Student: The target is ribonuclease HII from Actinomycetota: MAPRVTPTLDVEQACWDSGESIICGLDEVGRGAWAGPATMAAVVPGRTFIEGVRDSKQLSPAARIRALESVKGWAVAIGIGHASPQECDELGMTAALRVAGLRALAEVEAQGFIPDRILLDGSHDFLRLGSRVTTIVKGDTTSLSIAAASVVAKVTRDAIMTAEAENFPPYGFEGNKGYAAPVHQMALAGYGPTTIHRRSWSFMDDIPWRDLLPPPGRLL

The starting nanobody is: QVQLQESGGGLVQPGGSLRLSCTASESIEKFYYMGWYRQISGKERELVARIIIVIDFIDYSDSVKGRFTITRDNTKNTVYLQMNSLKRGDTAVYYCNAARPGYFENEEIWGQGTQVTVSS

Here is the predicted structure of the unmutated complex.
Amino acid sequence: MAPRVTPTLDVEQACWDSGESIICGLDEVGRGAWAGPATMAAVVPGRTFIEGVRDSKQLSPAARIRALESVKGWAVAIGIGHASPQECDELGMTAALRVAGLRALAEVEAQGFIPDRILLDGSHDFLRLGSRVTTIVKGDTTSLSIAAASVVAKVTRDAIMTAEAENFPPYGFEGNKGYAAPVHQMALAGYGPTTIHRRSWSFMDDIPWRDLLPPPGRLL
Amino acid sequence: QVQLQESGGGLVQPGGSLRLSCTASESIEKFYYMGWYRQISGKERELVARIIIVIDFIDYSDSVKGRFTITRDNTKNTVYLQMNSLKRGDTAVYYCNAARPGYFENEEIWGQGTQVTVSS
């Protein structure tokens, strides 16, 4: 088993100690999905530690819901931003994630909180907001605000994909959330892509529909 | 086509209260969010309050926190905006707004707007 590293407020506390009062953790979900949005969440953390919040991938579905409730009661502000499948196709994933991240931050700002420091999961600053962005490799395992963002983003995007399963039943979105899975691959082969598929992506090369359909956004 | 019907606007004195209602033509449980924006004369529309239904989370803009409360009644497909301690700066056209999951850019739904006027 991998070490159980619980995220803390140590990074956030160092920022507060240096005079930065509004700290915001950011994380994404849906980067690798074949269908659905790319989703970013932004969380301005509370000042105290809370239990049960860690990288959303390390939580069961039930534990994620409990973690979300804890985050909702603890966070000073939460923002959520999405890039549509069409935006992912038109802009490319890096620019789509930037758009989603800026949308999440705009929601935090509408609540009255302008971040002094942004803690972004990963190694690449795609936000282009200058020196106030700090990237943290595996930040969702070390920063409580990034871990909280991972939970918010995951639960939100999963709920969107579960709703889309009602619109597109054969693809198994309730279970696979738009990622690769046997049922998803079979539905793509049999029925083709839906309006929420990222049709510029390489999975389209493995199904018999790529050359038979108009470009994305012009199906009719 | 989902439609939003607003009601409850009007004229009120400073310090007074109003309740806005917005009823959707279908189940609001299927929405991504539902809530209220306003347009103060000469300004762009701004968020007032909304419920992110998929995670049951409520946003308030800073300018209305503590004074306005958004609630929903799923059985009536309605959200309410209770506006207390109204100020002259709250004078605006208030718009009900909702979005479905999946088609964020193409799924936004707006009401026609209702005027709220706070004057002595």

Tutor: Every structure and binding effect here is a prediction, and nothing is measured.

Student: Numbering each chain sequentially, what happens with lysine in place of Gly102, in the binder's CDR3?

Tutor: The modelled interaction gets much weaker. Gly102 makes a backbone hydrogen bond to target Glu164, while the variant has no reliable placement. The loop may need glycine's flexibility or small size.

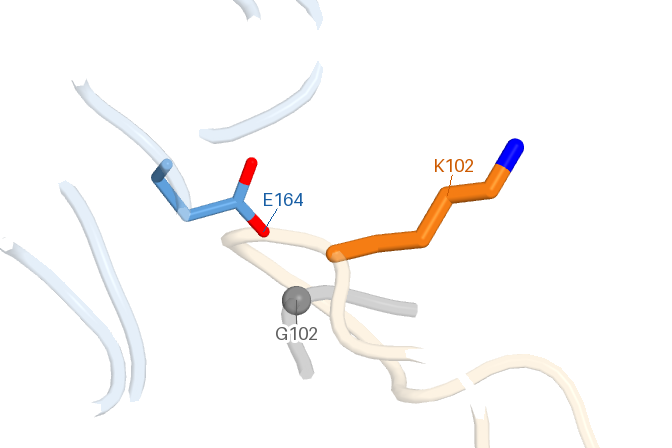
Lysine (orange) in place of Gly102 (gray), overlaid on the baseline pose, with target Glu164 (blue). Dashes in these pictures mark polar contacts in a single prediction; only those that persist from model to model count as bonds in the text.

Student: And next door, glutamine in place of Tyr103?

Tutor: That is far inferior by the score. Tyr103 has no stable contact with the target, yet the variant cannot be placed with confidence, so the contacts don't explain the loss.

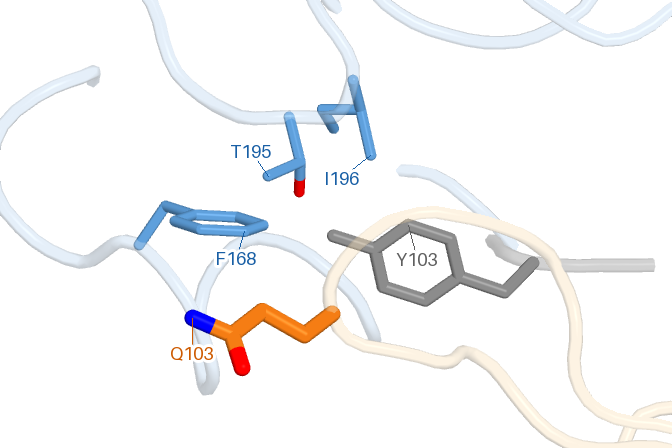
Glutamine in place of Tyr103, overlaid on the baseline pose, with target Phe168, Thr195 and Ile196.

Student: What about threonine in place of Asp59, in CDR2?

Tutor: The predicted effect is negative. Threonine removes a negative charge near target Glu107, but only rests against target Gln111, where aspartate makes a hydrogen bond. Binder Tyr32 also leaves target His82 and Thr156 and bonds to Glu164. These losses may outweigh the relief from repulsion.

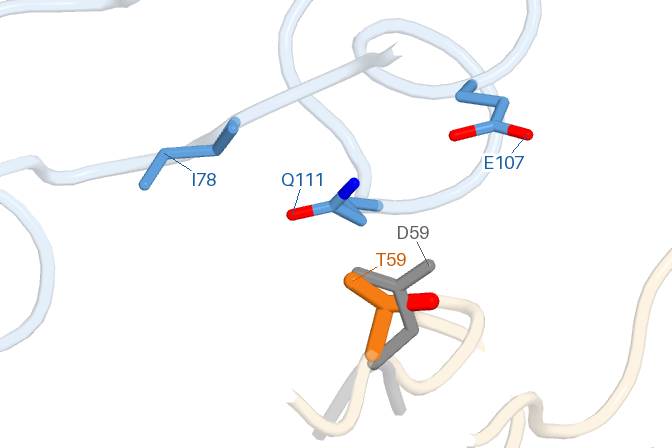
Threonine in place of Asp59, with target Ile78, Glu107 and Gln111.

Student: How does histidine in place of Arg50, also in CDR2, fare?

Tutor: It is predicted to destabilize the complex greatly. Arg50 forms a salt bridge with Glu107 on a target helix. Histidine, shorter and mostly neutral, probably cannot replace that link, and no dependable pose emerges.

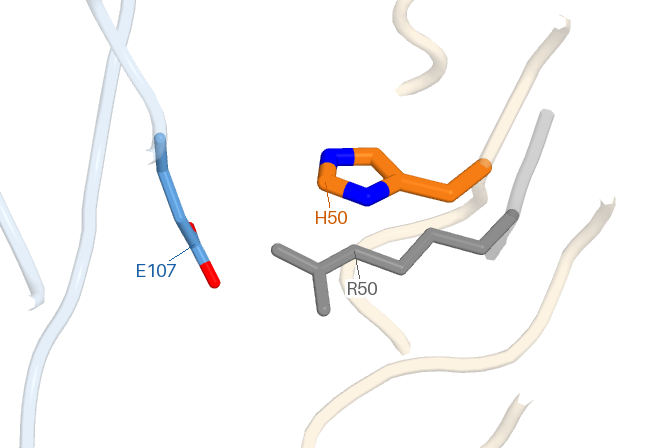
Histidine in place of Arg50, with target Glu107.

Student: Back in CDR3, what does threonine in place of Gly102 do?

Tutor: Its predicted effect is strongly negative. The binder's position becomes uncertain, and with it the backbone bond to target Glu164. Since a small neutral side chain fares as poorly as lysine, I infer that glycine itself matters.

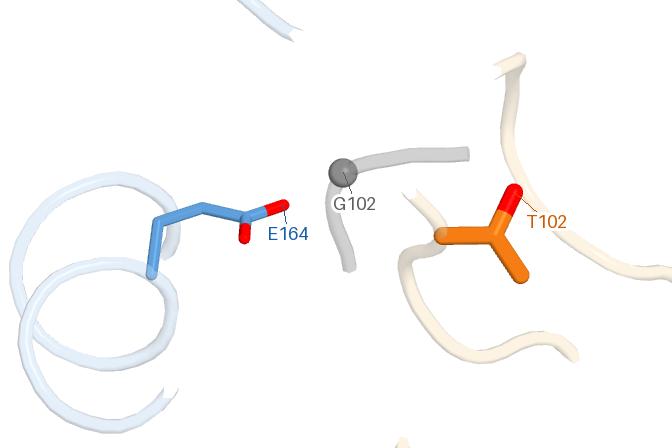
Threonine in place of Gly102, overlaid on the baseline pose, with target Glu164.

Student: And leucine in place of Tyr103?

Tutor: The modelled interaction gets far weaker, again without a trustworthy pose. No tyrosine contact accounts for this, but neither polar glutamine nor hydrophobic leucine substitutes, which suggests a role for the aromatic ring.

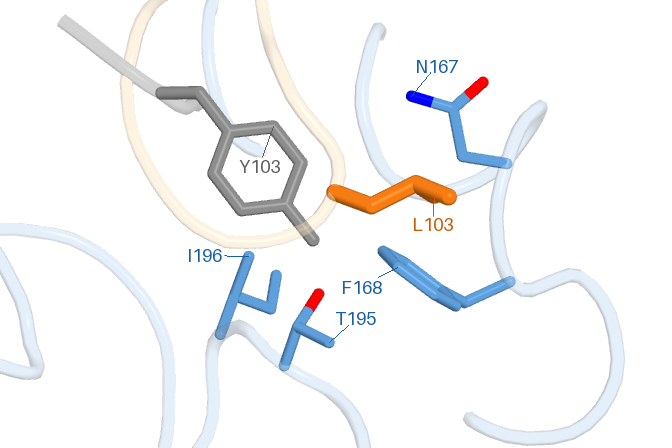
Leucine in place of Tyr103, overlaid on the baseline pose, with target Asn167, Phe168, Thr195 and Ile196.

Student: Suppose a variant combines threonine in place of Val54, valine in place of Asp56 and tryptophan in place of Phe57 in CDR2, plus glycine in place of Phe104 in CDR3?

Tutor: By the score it is far inferior, so the starting design remains the baseline. Thr54 and Trp57 keep the old contacts and add target Thr156 and Ala77, respectively, while Val56 retains the backbone bond to target Lys72. But Gly104 gives up phenylalanine's packing against target Pro37, His82 and Ile160, and the binder shifts. Losing that ring is a plausible cause, though the variant doesn't isolate it.

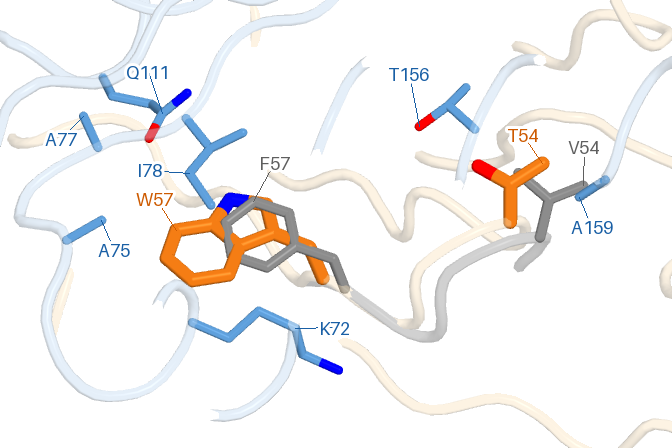
Tryptophan in place of Phe57 and threonine in place of Val54, with target Lys72, Ala77, Ile78, Thr156 and Ala159.

Student: What comes of threonine in place of Pro101, in CDR3?

Tutor: It is predicted to stabilize the complex and becomes the baseline. Proline lies against target Ile160 and Ala163, whereas threonine only grazes Glu164, and binder Val54 loses target Ala159. However, binder Tyr103 now settles against target Pro37, Ser84 and Pro85. Removing proline's backbone constraint may let the loop seat that ring.

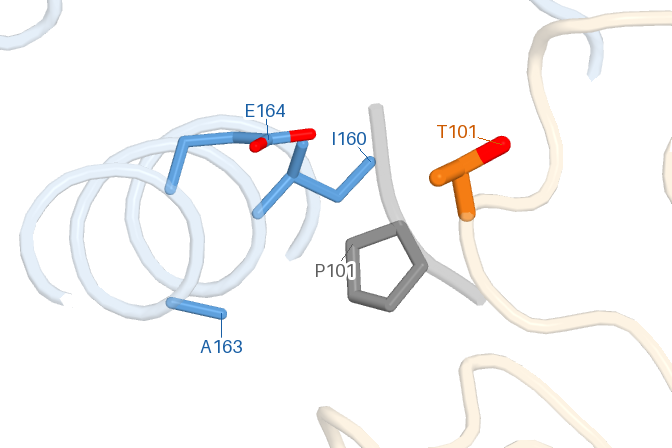
Threonine in place of Pro101, with target Ile160, Ala163 and Glu164.

Student: Further along that loop, what about proline in place of Glu105?

Tutor: The modelled interaction gets stronger, and this mutation is kept too. Glutamate forms a salt bridge with the target's Arg103 but also sits near its Glu87. Proline merely brushes target Ser84, so the gain may come from ending that repulsion or stiffening the loop.

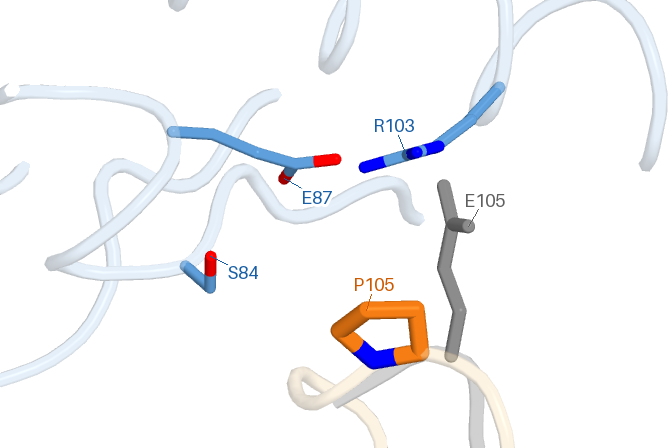
Proline in place of Glu105, with target Ser84, Glu87 and Arg103.

Student: Now take glutamate in place of Lys30 in CDR1, with glycine in place of Arg50, leucine in place of Ile55 and arginine in place of Tyr103.

Tutor: Together they have a large negative predicted effect, leaving no credible pose. In the baseline, Lys30 and Arg50 pair with target Glu166 and Glu107. Ile55 nestles against target Leu68, Val155 and Thr156, and Tyr103 covers the target patch around Pro37 and His82. All are changed at once, so the blame cannot be divided.

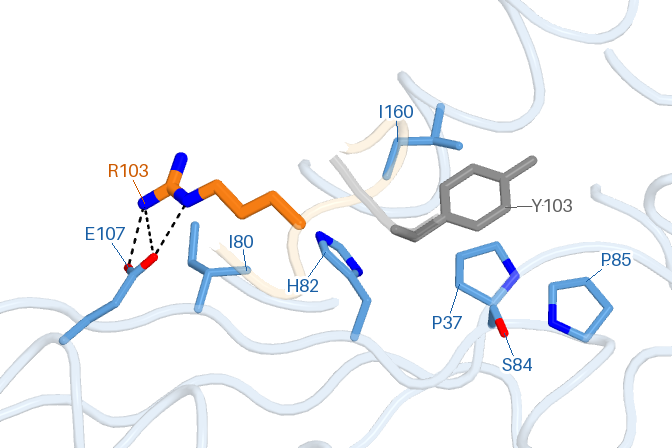
Arginine in place of Tyr103, with target Pro37, His82, Ser84, Pro85 and Ile160.

Student: What does asparagine in place of Tyr32 do in CDR1?

Tutor: It is predicted to destabilize the complex severely. Tyrosine hydrogen-bonds to target His82 and presses against it, Thr156 and Ile160. Asparagine hardly reaches His82, and binder Ile55 loses target Val155 and Thr156. A short polar side chain apparently cannot fill the ring's space.

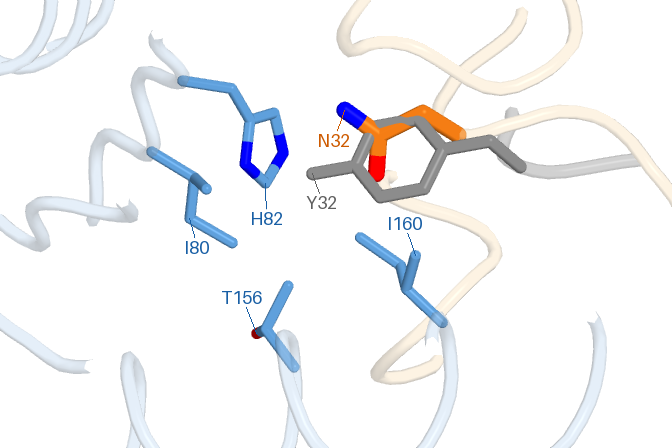
Asparagine in place of Tyr32, with target Ile80, His82, Thr156 and Ile160.

Student: And lysine in place of Thr101?

Tutor: That variant is inferior by the score. Threonine only skims target Ile160 and Glu164, while lysine lies along Glu164 and forms a salt bridge with it. The contacts don't explain the decline, and they show that an added salt bridge guarantees nothing.

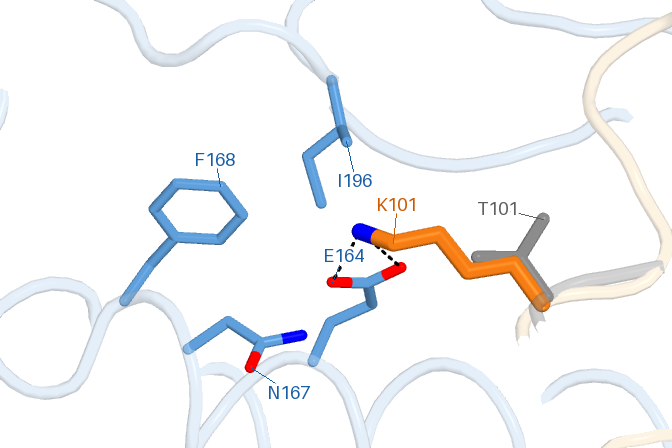
Lysine in place of Thr101, with target Glu164, Asn167, Phe168 and Ile196.

Student: How about serine in place of both Glu29 and Tyr33, asparagine in place of Phe57 and phenylalanine in place of Tyr103?

Tutor: This is superior by the score, and all four enter the baseline. The two CDR1 positions have no lasting target contact before or after. Asn57 keeps target Lys72 but loses Ile78. Phe103, lacking the hydroxyl, loses the hydrogen bond to target Glu164 and trades Ser84 for Ile196, while keeping Pro37, His82, Pro85 and Ile160. That largely nonpolar patch may suit phenylalanine, but no single mutation can take the credit.

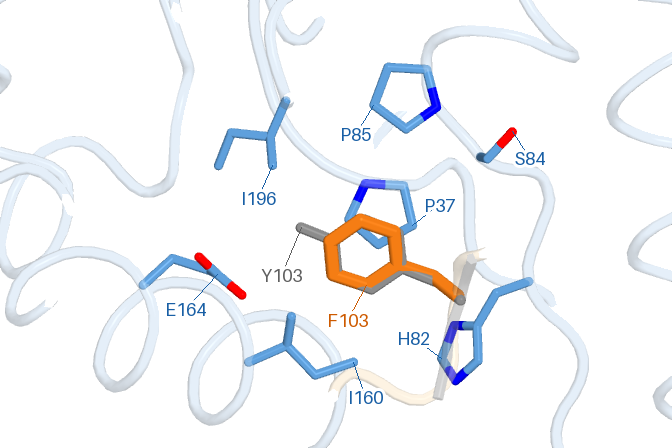
Phenylalanine in place of Tyr103, with target Pro37, His82, Pro85, Ile160, Glu164 and Ile196.

Student: What follows from isoleucine in place of Val54, phenylalanine in place of Asn57, leucine in place of Thr101 and glutamate in place of Pro105?

Tutor: The modelled interaction gets weaker. Ile54 adds target Ile160, Phe57 regains target Ile78, and Leu101 leans on target Glu164, while Glu105 finds no steady partner. The added packing doesn't explain a loss. Undoing the earlier proline mutation may contribute, but that is not isolated here.

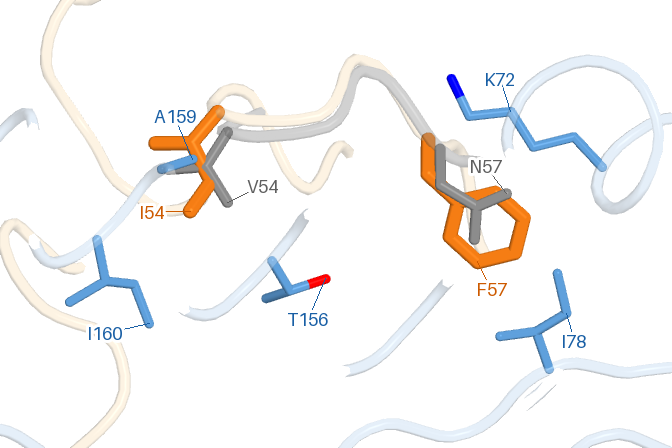
Isoleucine in place of Val54 and phenylalanine in place of Asn57, with target Lys72, Ile78, Ala159 and Ile160.

Student: And arginine in place of Asn57, alone?

Tutor: The predicted effect is sharply negative. Asparagine rests on target Lys72, whereas arginine reaches target Gln111, hydrogen-bonds to the Ile78 backbone and forms a salt bridge with Glu107. The binder moves, and its Ile55 loses target Val155 and the backbone bond to Lys72, meeting Ile78 and Ile80 instead. The new attraction may pull CDR2 out of a better arrangement.

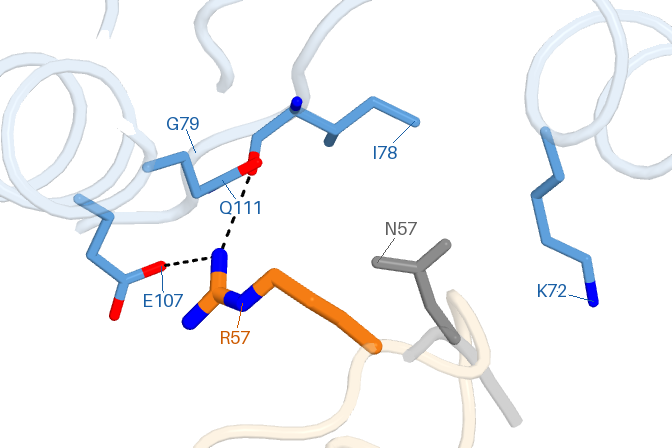
Arginine in place of Asn57, with target Lys72, Ile78, Glu107 and Gln111.

Student: What happens with glycine in place of Asp56?

Tutor: The modelled interaction is essentially unchanged, and the baseline keeps aspartate. Its backbone hydrogen bond to target Lys72 gives way to a glancing contact, suggesting that this position contributes little.

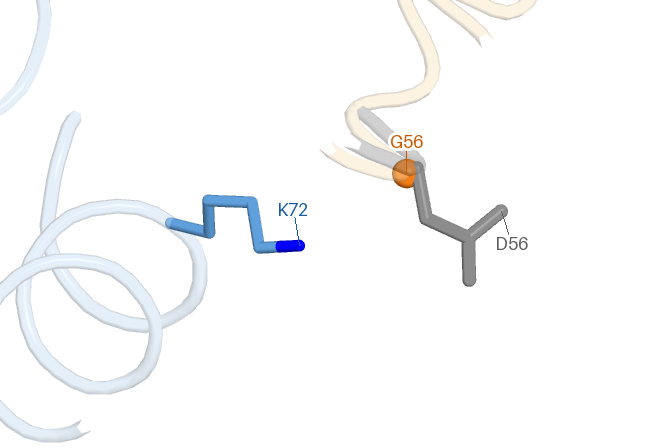
Glycine in place of Asp56, with target Lys72.

Student: What about phenylalanine in place of Arg50, serine in place of Asp59, arginine in place of Phe103 and glutamine in place of Phe104?

Tutor: The set is predicted to destabilize the complex greatly. Ser59 still meets target Gln111, but Phe50 cannot form the salt bridge with target Glu107. Binder Arg103 and Gln104 have no steady contacts, vacating the patch the two rings cover. Losing both charge pairing and hydrophobic packing probably matters, though their shares are unknown.

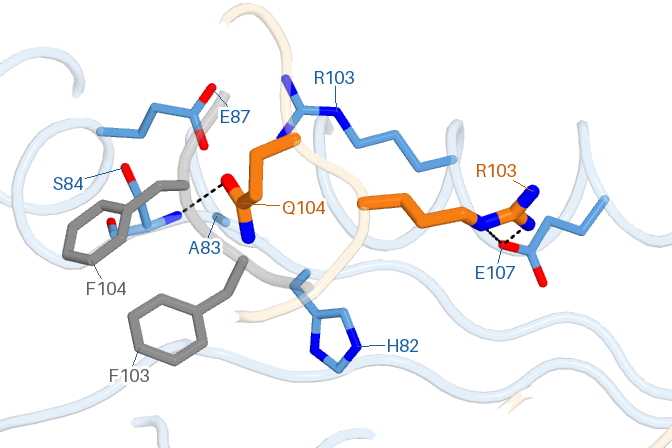
Arginine in place of Phe103 and glutamine in place of Phe104, with the baseline overlaid on the new pose beside target His82, Ser84, Glu87 and Arg103.

Student: Which design is best overall?

Tutor: The one carrying Ser29, Ser33, Asn57, Thr101, Phe103 and Pro105. It is far superior to the start by the score, and its interface is predicted with confidence.

Its sequence is: QVQLQESGGGLVQPGGSLRLSCTASESISKFYSMGWYRQISGKERELVARIIIVIDNIDYSDSVKGRFTITRDNTKNTVYLQMNSLKRGDTAVYYCNAARTGFFPNEEIWGQGTQVTVSS

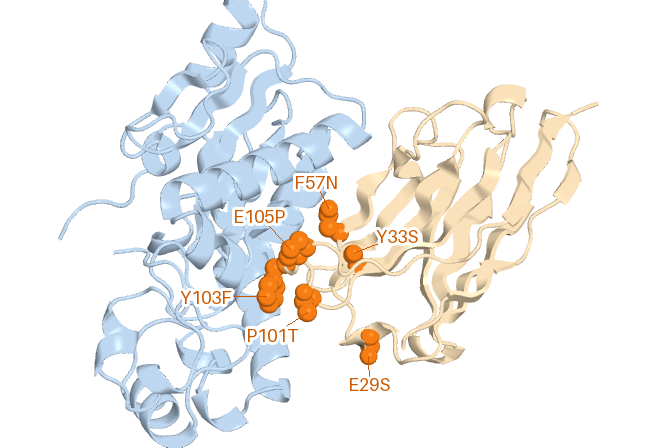
The final complex, with the target pale blue, the binder pale orange and side chains that differ from the start as orange spheres.

Student: So what does this target want from a binder?

Tutor: The predictions favor aromatic rings around target His82 and Ile160: tyrosine at binder position 32, and phenylalanine or tyrosine at 103, extending to target Pro37 and Pro85. In the surrounding CDR3 loop they favor Thr101, Gly102 and Pro105, probably more for loop shape than for direct contact.

They also favor binder Arg50 opposite target Glu107, and aspartate over threonine at binder position 59. The best design keeps Lys30 paired with target Glu166, hydrophobic Ile55 against target Leu68 and Val155, and Phe104 against target Ile196, though none of these is varied alone.

The predictions argue against replacing the binder's Gly102 or Arg50, removing the rings at 32 or 103, and adding long positive side chains at 57 or 101, even when those form new salt bridges.